A phenylalanine on a β-strand of the ABM domain-containing protein from Saprospira grandis sat at the centre of this site, with two loops of a nanobody gathered around it. All structures and outcomes here were computed; none were measured.

Target: MKEQKLTIVAQLEVKAEKVEFIKEELFKLVSATRLEEGCITYDLNQDLKDPNSFLIYELWESRALWEQHMQSEHLLAYREAAADALVQFSVQEMQGLEP

Starting nanobody: EVQLVESGGGLVQPGGSLRLSCAASGRTLSDSSMAWFRQAPGQEREFVAGILRGGLLILYADSVRGRFTNSRDNSKNTLYLQMNSLRAEDTAVYYCAADVRSSGKISRDESEYDYWGQGTLVTVSS

Here is the predicted structure of the unmutated complex.
């Protein structure tokens, strides 16, 4: 059975005084995540009008590999470091569509 | 439509423990982000703890981190708040709130939640 690729859109808003701290933590997360098996895309973006808001666009070869990422040491370390800085966070799990 | 009913509030001495429950009906909690807020007399409602849809992330207010544990039991469609080492300043009406939008958002901002329970009173008094 051919596994379906998984698209993830993660969005976060952080406390204004924590923006630079969170950027550094996110850079570490991105670098480590891009080395993982199954990570096709892992792109960090900052909102042009709201510097406290970030979006991560992710593409994974499969849900199983994304679930392994969710248990990785670098993600768990990021979550612990970032917990106090987050104002809100959301994750959308999506399927890519082809015209 | 979602209905949320809190229970488990009561009178407890400082240092004591309580467990609050929030029973949901009309929708499965596993598809929702859930939060606890509280309101002390004369104060604005404040965020206590939240759990993201799917359990992917749990957030706490600084004042309760390490003392309170937010969890849920999807088989019972119930959210729990275990409160340990209670202090007088924890006295408040505690509310359960849910966000059922497709994006599933955990937020410290009360305006981001669609559904609210009636509240349950917790009094911490010597």
């Amino acid at each position: 059975m051919k596994e379906q690729k998984l698209t993830i859109v993660a969005q976060l808003e952080v406390k204004a005084e924590k923006v630079e701290f969170i950027k550094e933590e996110l850079f570490k997360l991105v670098s480590a995540t891009r080395l993982e098996e199954g990570c096709i895309t892992y792109d960090l973006n900052q909102d042009l009008k709201d510097p406290n808001s970030f979006l991560i666009y992710e593409l994974w070869e499969s849900r199983a590999l994304w679930e392994q990422h969710m248990q990785s040491e670098h993600l768990l370390a990021y979550r612990e470091a970032a917990a106090d800085a987050l104002v809100q966070f959301s994750v959308q799990e999506m399927q890519g569509l082809e015209p | 439509e979602v209905q949320l009913v809190e229970s488990g509030g009561g009178l407890v001495q400082p240092g004591g423990s309580l467990r609050l429950s929030c029973a949901a009906s009309g929708r499965t909690l596993s598809d929702s982000s859930m939060a606890w807020f509280r309101q002390a007399p004369g104060q604005e409602r404040e965020f206590v703890a939240g759990i993201l849809r799917g359990g992917l992330l749990i957030l706490y207010a600084d004042s309760v981190r390490g003392r309170f544990t937010n969890s849920r039991d999807n088989s019972k469609n119930t959210l729990y708040l275990q409160m340990n080492s209670l202090r007088a300043e924890d006295t408040a009406v505690y509310y359960c709130a849910a966000d059922v939008r497709s994006s599933g958002k955990i937020s410290r901002d009360e305006s981001e939640y669609d559904y609210w329970g009636q509240g349950t009173l917790v009094t911490v008094s010597s």

Numbering is sequential along each chain and follows no antibody scheme. The binder's CDR3 ran alongside the strand, making backbone hydrogen bonds to target V87 and to that phenylalanine, F89. CDR2 rested against F89 and reached the target's helical residues M70 and R79. Every edit below was in the binder, and the starting design was the first running best.

## Variant 1: L52N/L56H

The L52N/L56H form was predicted to perform far worse against the target than the running best. Binder L52 had lain against target F89, and L56 against target M70. The variant could not be placed reliably, perhaps because two greasy contacts had turned polar at once.

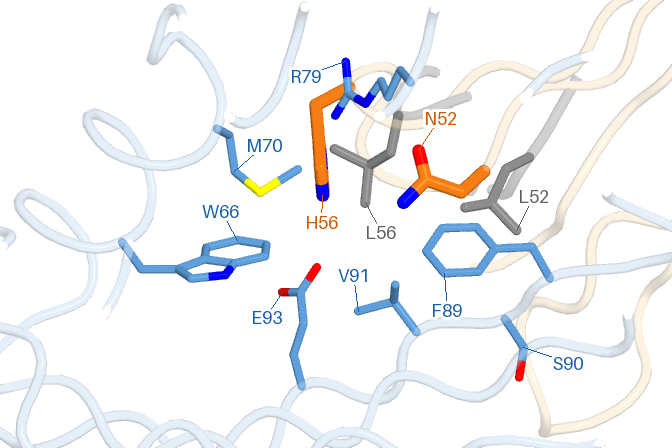
L52N/L56H near target M70, R79 and F89, with old side chains gray, new ones orange and target residues blue. In every panel, a dashed line is a polar contact in that particular model; the text goes by what most predictions agree on, which may be fewer bonds.

## Variant 2: L52S/K105H/R108A

L52S/K105H/R108A likely made a far looser binder, with no trustworthy model of the complex. The original residues had touched target V87 through S90, and R108 had hydrogen-bonded to the backbone of target A83 and L86. Any of the three edits could have been responsible.

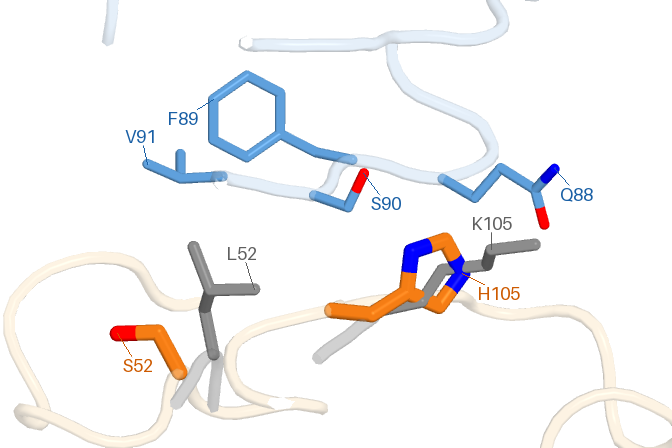
K105H and L52S laid onto the earlier design's pose, beside target Q88, F89 and S90.

## Variant 3: L57I/S103F/S107N

Predicted binding strength for L57I/S103F/S107N seemed far lower than for the running best. Binder L57 had contacted target F89, S103 had met Q92, and S107 had hydrogen-bonded to Q88. Altered branching or extra bulk may have spoiled the fit, but no dependable structure emerged to show it.

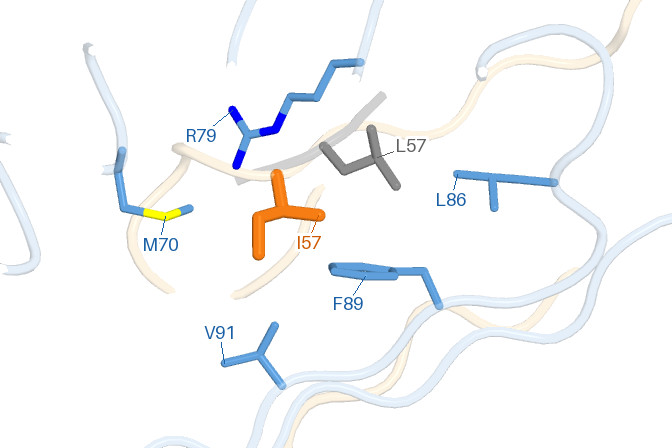
L57I among target R79, L86 and F89.

## Variant 4: S107I

I'd call S107I a heavy loser for predicted binding. The serine had nestled against target Q88 and hydrogen-bonded to it. Isoleucine is larger and has no hydroxyl, which may be why this edit alone left the binder without a convincing placement.

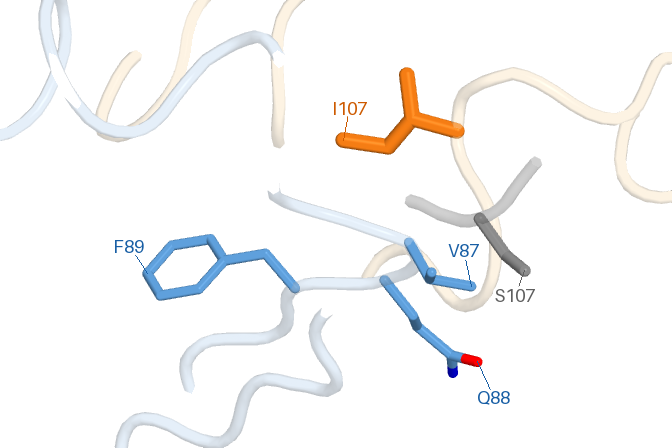
S107I beside target V87, Q88 and F89.

## Variant 5: L52V/R108L

Under L52V/R108L, computed affinity moved sharply downward, and the binding mode became uncertain. Valine has less reach toward target F89, and a leucine side chain cannot donate arginine's hydrogen bonds to target A83 and L86. Neither explanation was tested separately.

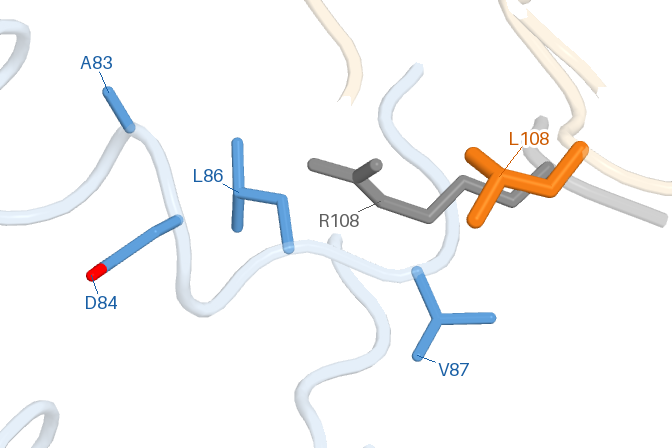
R108L near target A83, L86 and V87.

## Variant 6: R53L

The R53L form performed far worse than the running best in the predictions. Binder R53 had hydrogen-bonded to the backbone of target V91, which leucine's side chain cannot do. No reliable complex resulted, suggesting that the arginine helped position CDR2.

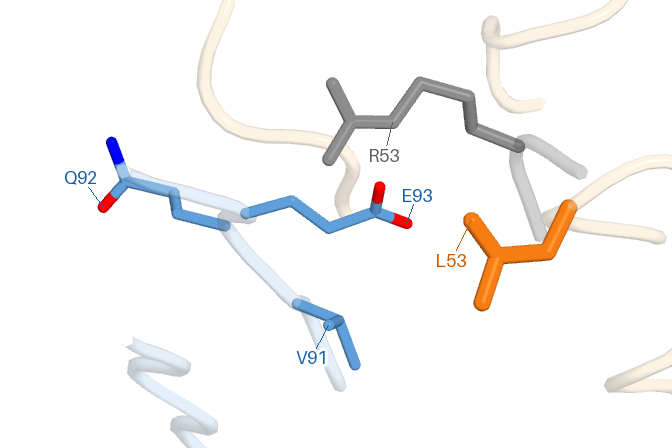
R53L laid onto the earlier design's pose, near target V91, Q92 and E93.

## Variant 7: L57E/G104N/S107H

L57E/G104N/S107H was predicted to loosen binding greatly, leaving the new contacts unknown. It put a charge where leucine had met target F89, enlarged a glycine that skimmed the strand, and replaced the serine bonded to target Q88. Each was a plausible cost.

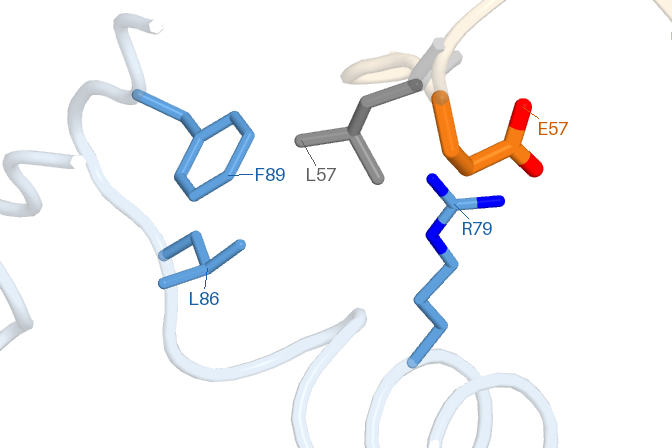
L57E near target R79, L86 and F89.

## Variant 8: R108K

Modelled binding for R108K seemed weaker than for the running best. Lysine kept the backbone pairing with target V87 and the hydrogen bond to L86, but lost the one to A83. Its positive charge also lay near target K15, so repulsion may have contributed.

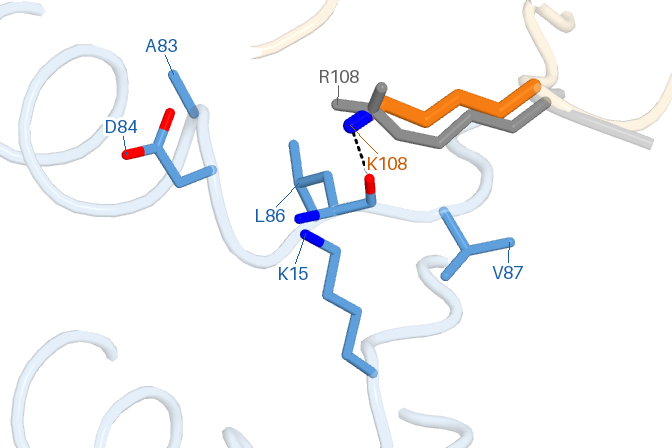
R108K with target K15, A83, L86 and V87.

## Variant 9: L56Y/S103I/I106V

I'd call L56Y/S103I/I106V a winner for predicted binding, and it became the running best. Binder Y56 kept the contacts with target M70 and R79 and added W66. I103 only grazed the strand, while V106 retained the backbone bond to target F89 but lost its packing there. The added aromatic contact looked attractive, but no single edit could be credited.

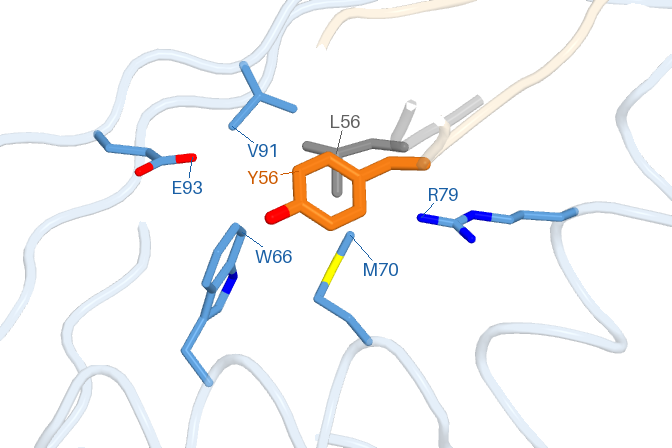
L56Y near target W66, M70 and R79.

## Variant 10: Y56L/R108Y

Under Y56L/R108Y, predicted affinity moved upward. With leucine restored at 56, the new running best carried S103I/I106V/R108Y.

The contact with target W66 disappeared. Binder Y108 kept its packing and backbone pairing with target V87 but gave up arginine's bonds to A83 and L86. Elsewhere, binder R65 picked up the A83 backbone, though it also neared the like-charged target K15. Binder G104 gained a backbone bond to target V91, and an unfavorable approach between binder D62 and target D84 vanished. The benefit may have come from this wider resettling.

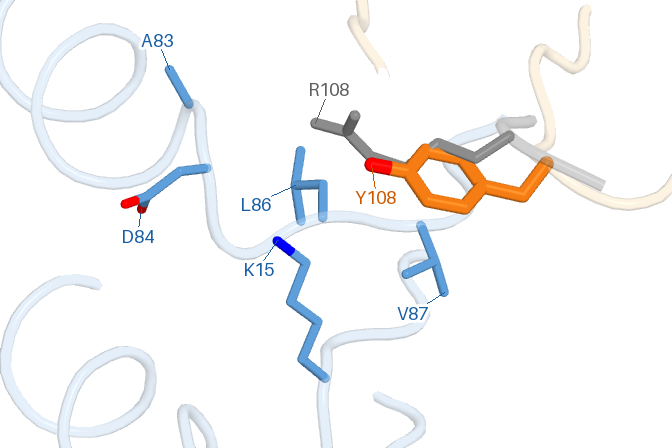
R108Y with target A83, D84, L86 and V87.

## Variant 11: L57R/S107K

The L57R/S107K form was modelled as performing far worse than the running best, with no credible docking. Long, positive side chains replaced a hydrophobic partner of target F89 and a compact partner of Q88. Size or charge could have been the problem.

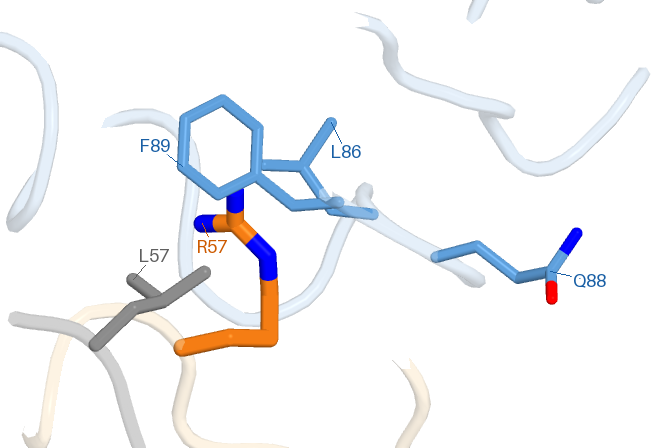
L57R near target L86, Q88 and F89.

## Variant 12: L57R/S107I/Y108S

L57R/S107I/Y108S likely made the binder far looser, and its computed placement was unreliable. S107I had already been damaging alone. Here it came with a charge beside target F89 and the loss of the ring at the position facing V87.

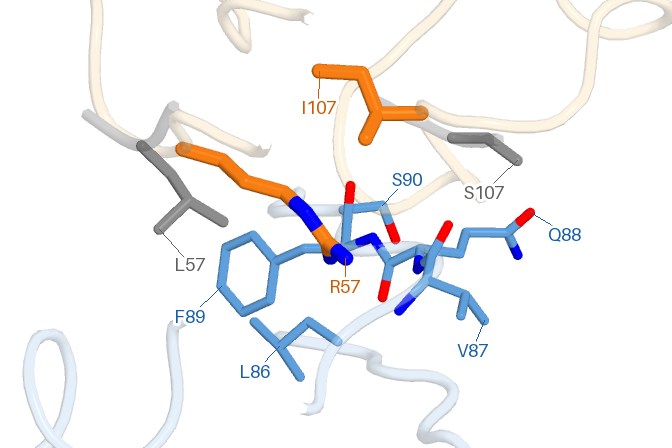
L57R and S107I laid onto the earlier design's pose, near target Q88 and F89.

## Variant 13: L52P/I103F

Expected binding strength for L52P/I103F was far below that of the running best. Binder L52 had touched target F89, and I103 had by now settled against Q92. Proline may have distorted CDR2, or phenylalanine crowded the strand; the model was too uncertain to tell.

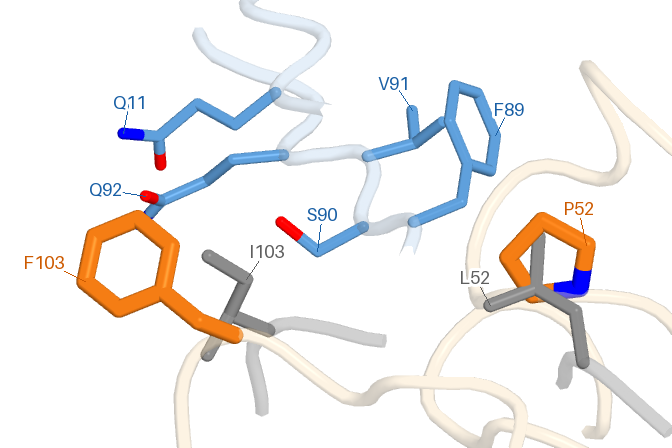
I103F and L52P near target F89, S90 and Q92.

## Variant 14: G104H

I'd call G104H a big loser for computed binding. Histidine kept the backbone bond to target V91 and leaned on Q92, while binder I103 lost its own Q92 contact. Binder R65 shifted away from target K15 and onto A83. Competition for Q92 was possible, but these modest changes did not explain so large a drop.

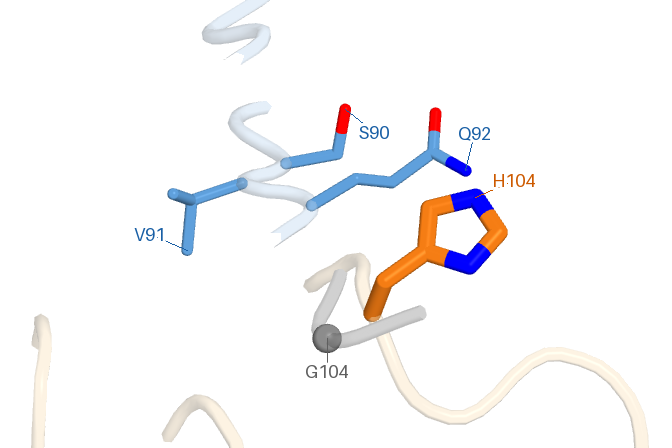
G104H beside target S90, V91 and Q92.

## Variant 15: G104P

Under G104P, modelled affinity rose, and the edit joined the running best. Proline only brushed target F89 and S90, and the backbone bond to V91 was lost. Binder V106 regained packing on target F89 and L59 reached V87, while binder L56 and K105 let go of target M70 and S90, respectively. Proline restricts the backbone, so it may have held CDR3 in a suitable shape in a way that glycine and histidine could not.

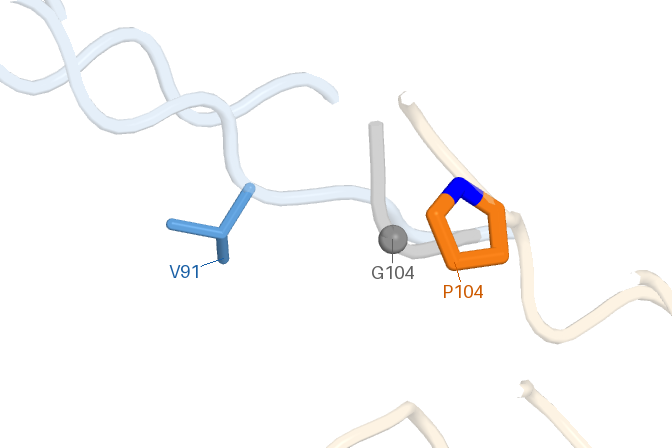
G104P beside target V91.

## Variant 16: E112K

The E112K form was predicted to perform worse than the running best. Either side chain made only glancing contact with target Q88, so the charge reversal probably acted indirectly. Binder R53 lost its bond to target V91, and L59 and V106 lost their packing on V87 and F89. A backbone bond from binder P104 to target V91 and renewed contact between K105 and target S90 apparently did not compensate.

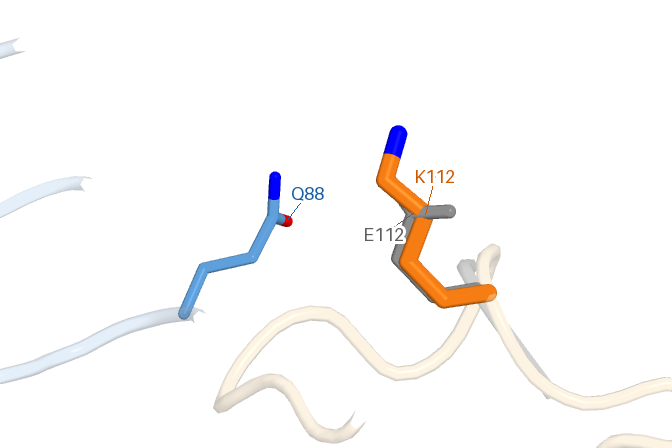
E112K near target Q88.

## Variant 17: K105T

K105T likely gave a looser binder than the running best, by the computed comparison. Threonine kept the contact with target Q88 and added S90, and binder P104 gained a backbone bond to V91. However, binder R53 lost both its hydrogen bond to target V91 and its salt bridge with E93, which may have outweighed those gains.

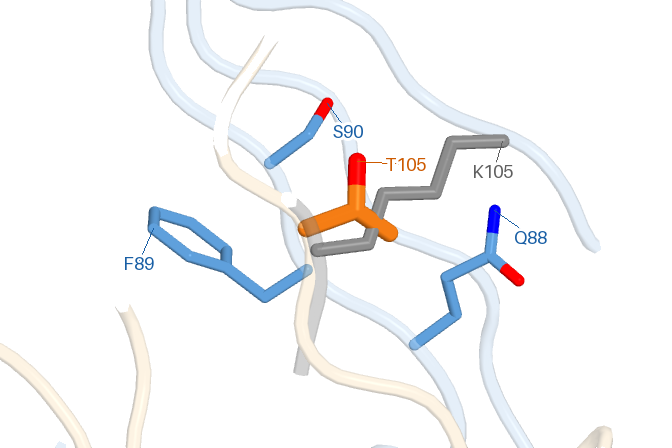
K105T beside target Q88, F89 and S90.

## What this target wanted

The best design was variant 15, carrying S103I/G104P/I106V/R108Y. It had a confidently modelled interface and was predicted to bind far better than the start.

Final nanobody: EVQLVESGGGLVQPGGSLRLSCAASGRTLSDSSMAWFRQAPGQEREFVAGILRGGLLILYADSVRGRFTNSRDNSKNTLYLQMNSLRAEDTAVYYCAADVRSIPKVSYDESEYDYWGQGTLVTVSS

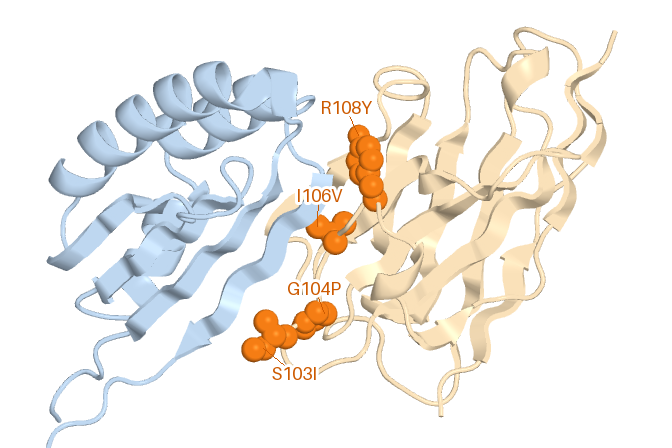
The final complex, with the target pale blue, the binder pale orange and side chains that differ from the start as orange spheres.

The predictions favored a CDR3 paired with the target strand, through backbone bonds from binder 106 to F89 and from binder 108 to V87. Single edits supported proline at 104, lysine at 105, a small hydrogen-bonding serine at 107 and glutamate at 112. Hydrophobic I103 and V106 and aromatic Y108 were favored too, though only in combinations.

In CDR2, the predictions favored keeping leucines at 52 and 57 around target F89, although neither was edited alone, and arginine at 53 to reach target V91 and E93. Binder position 56 accommodated leucine or tyrosine. The changes to avoid, on this evidence, were polar or charged replacements for the leucines around F89, bulk at 107, histidine at 104, and lysine at 108 near target K15.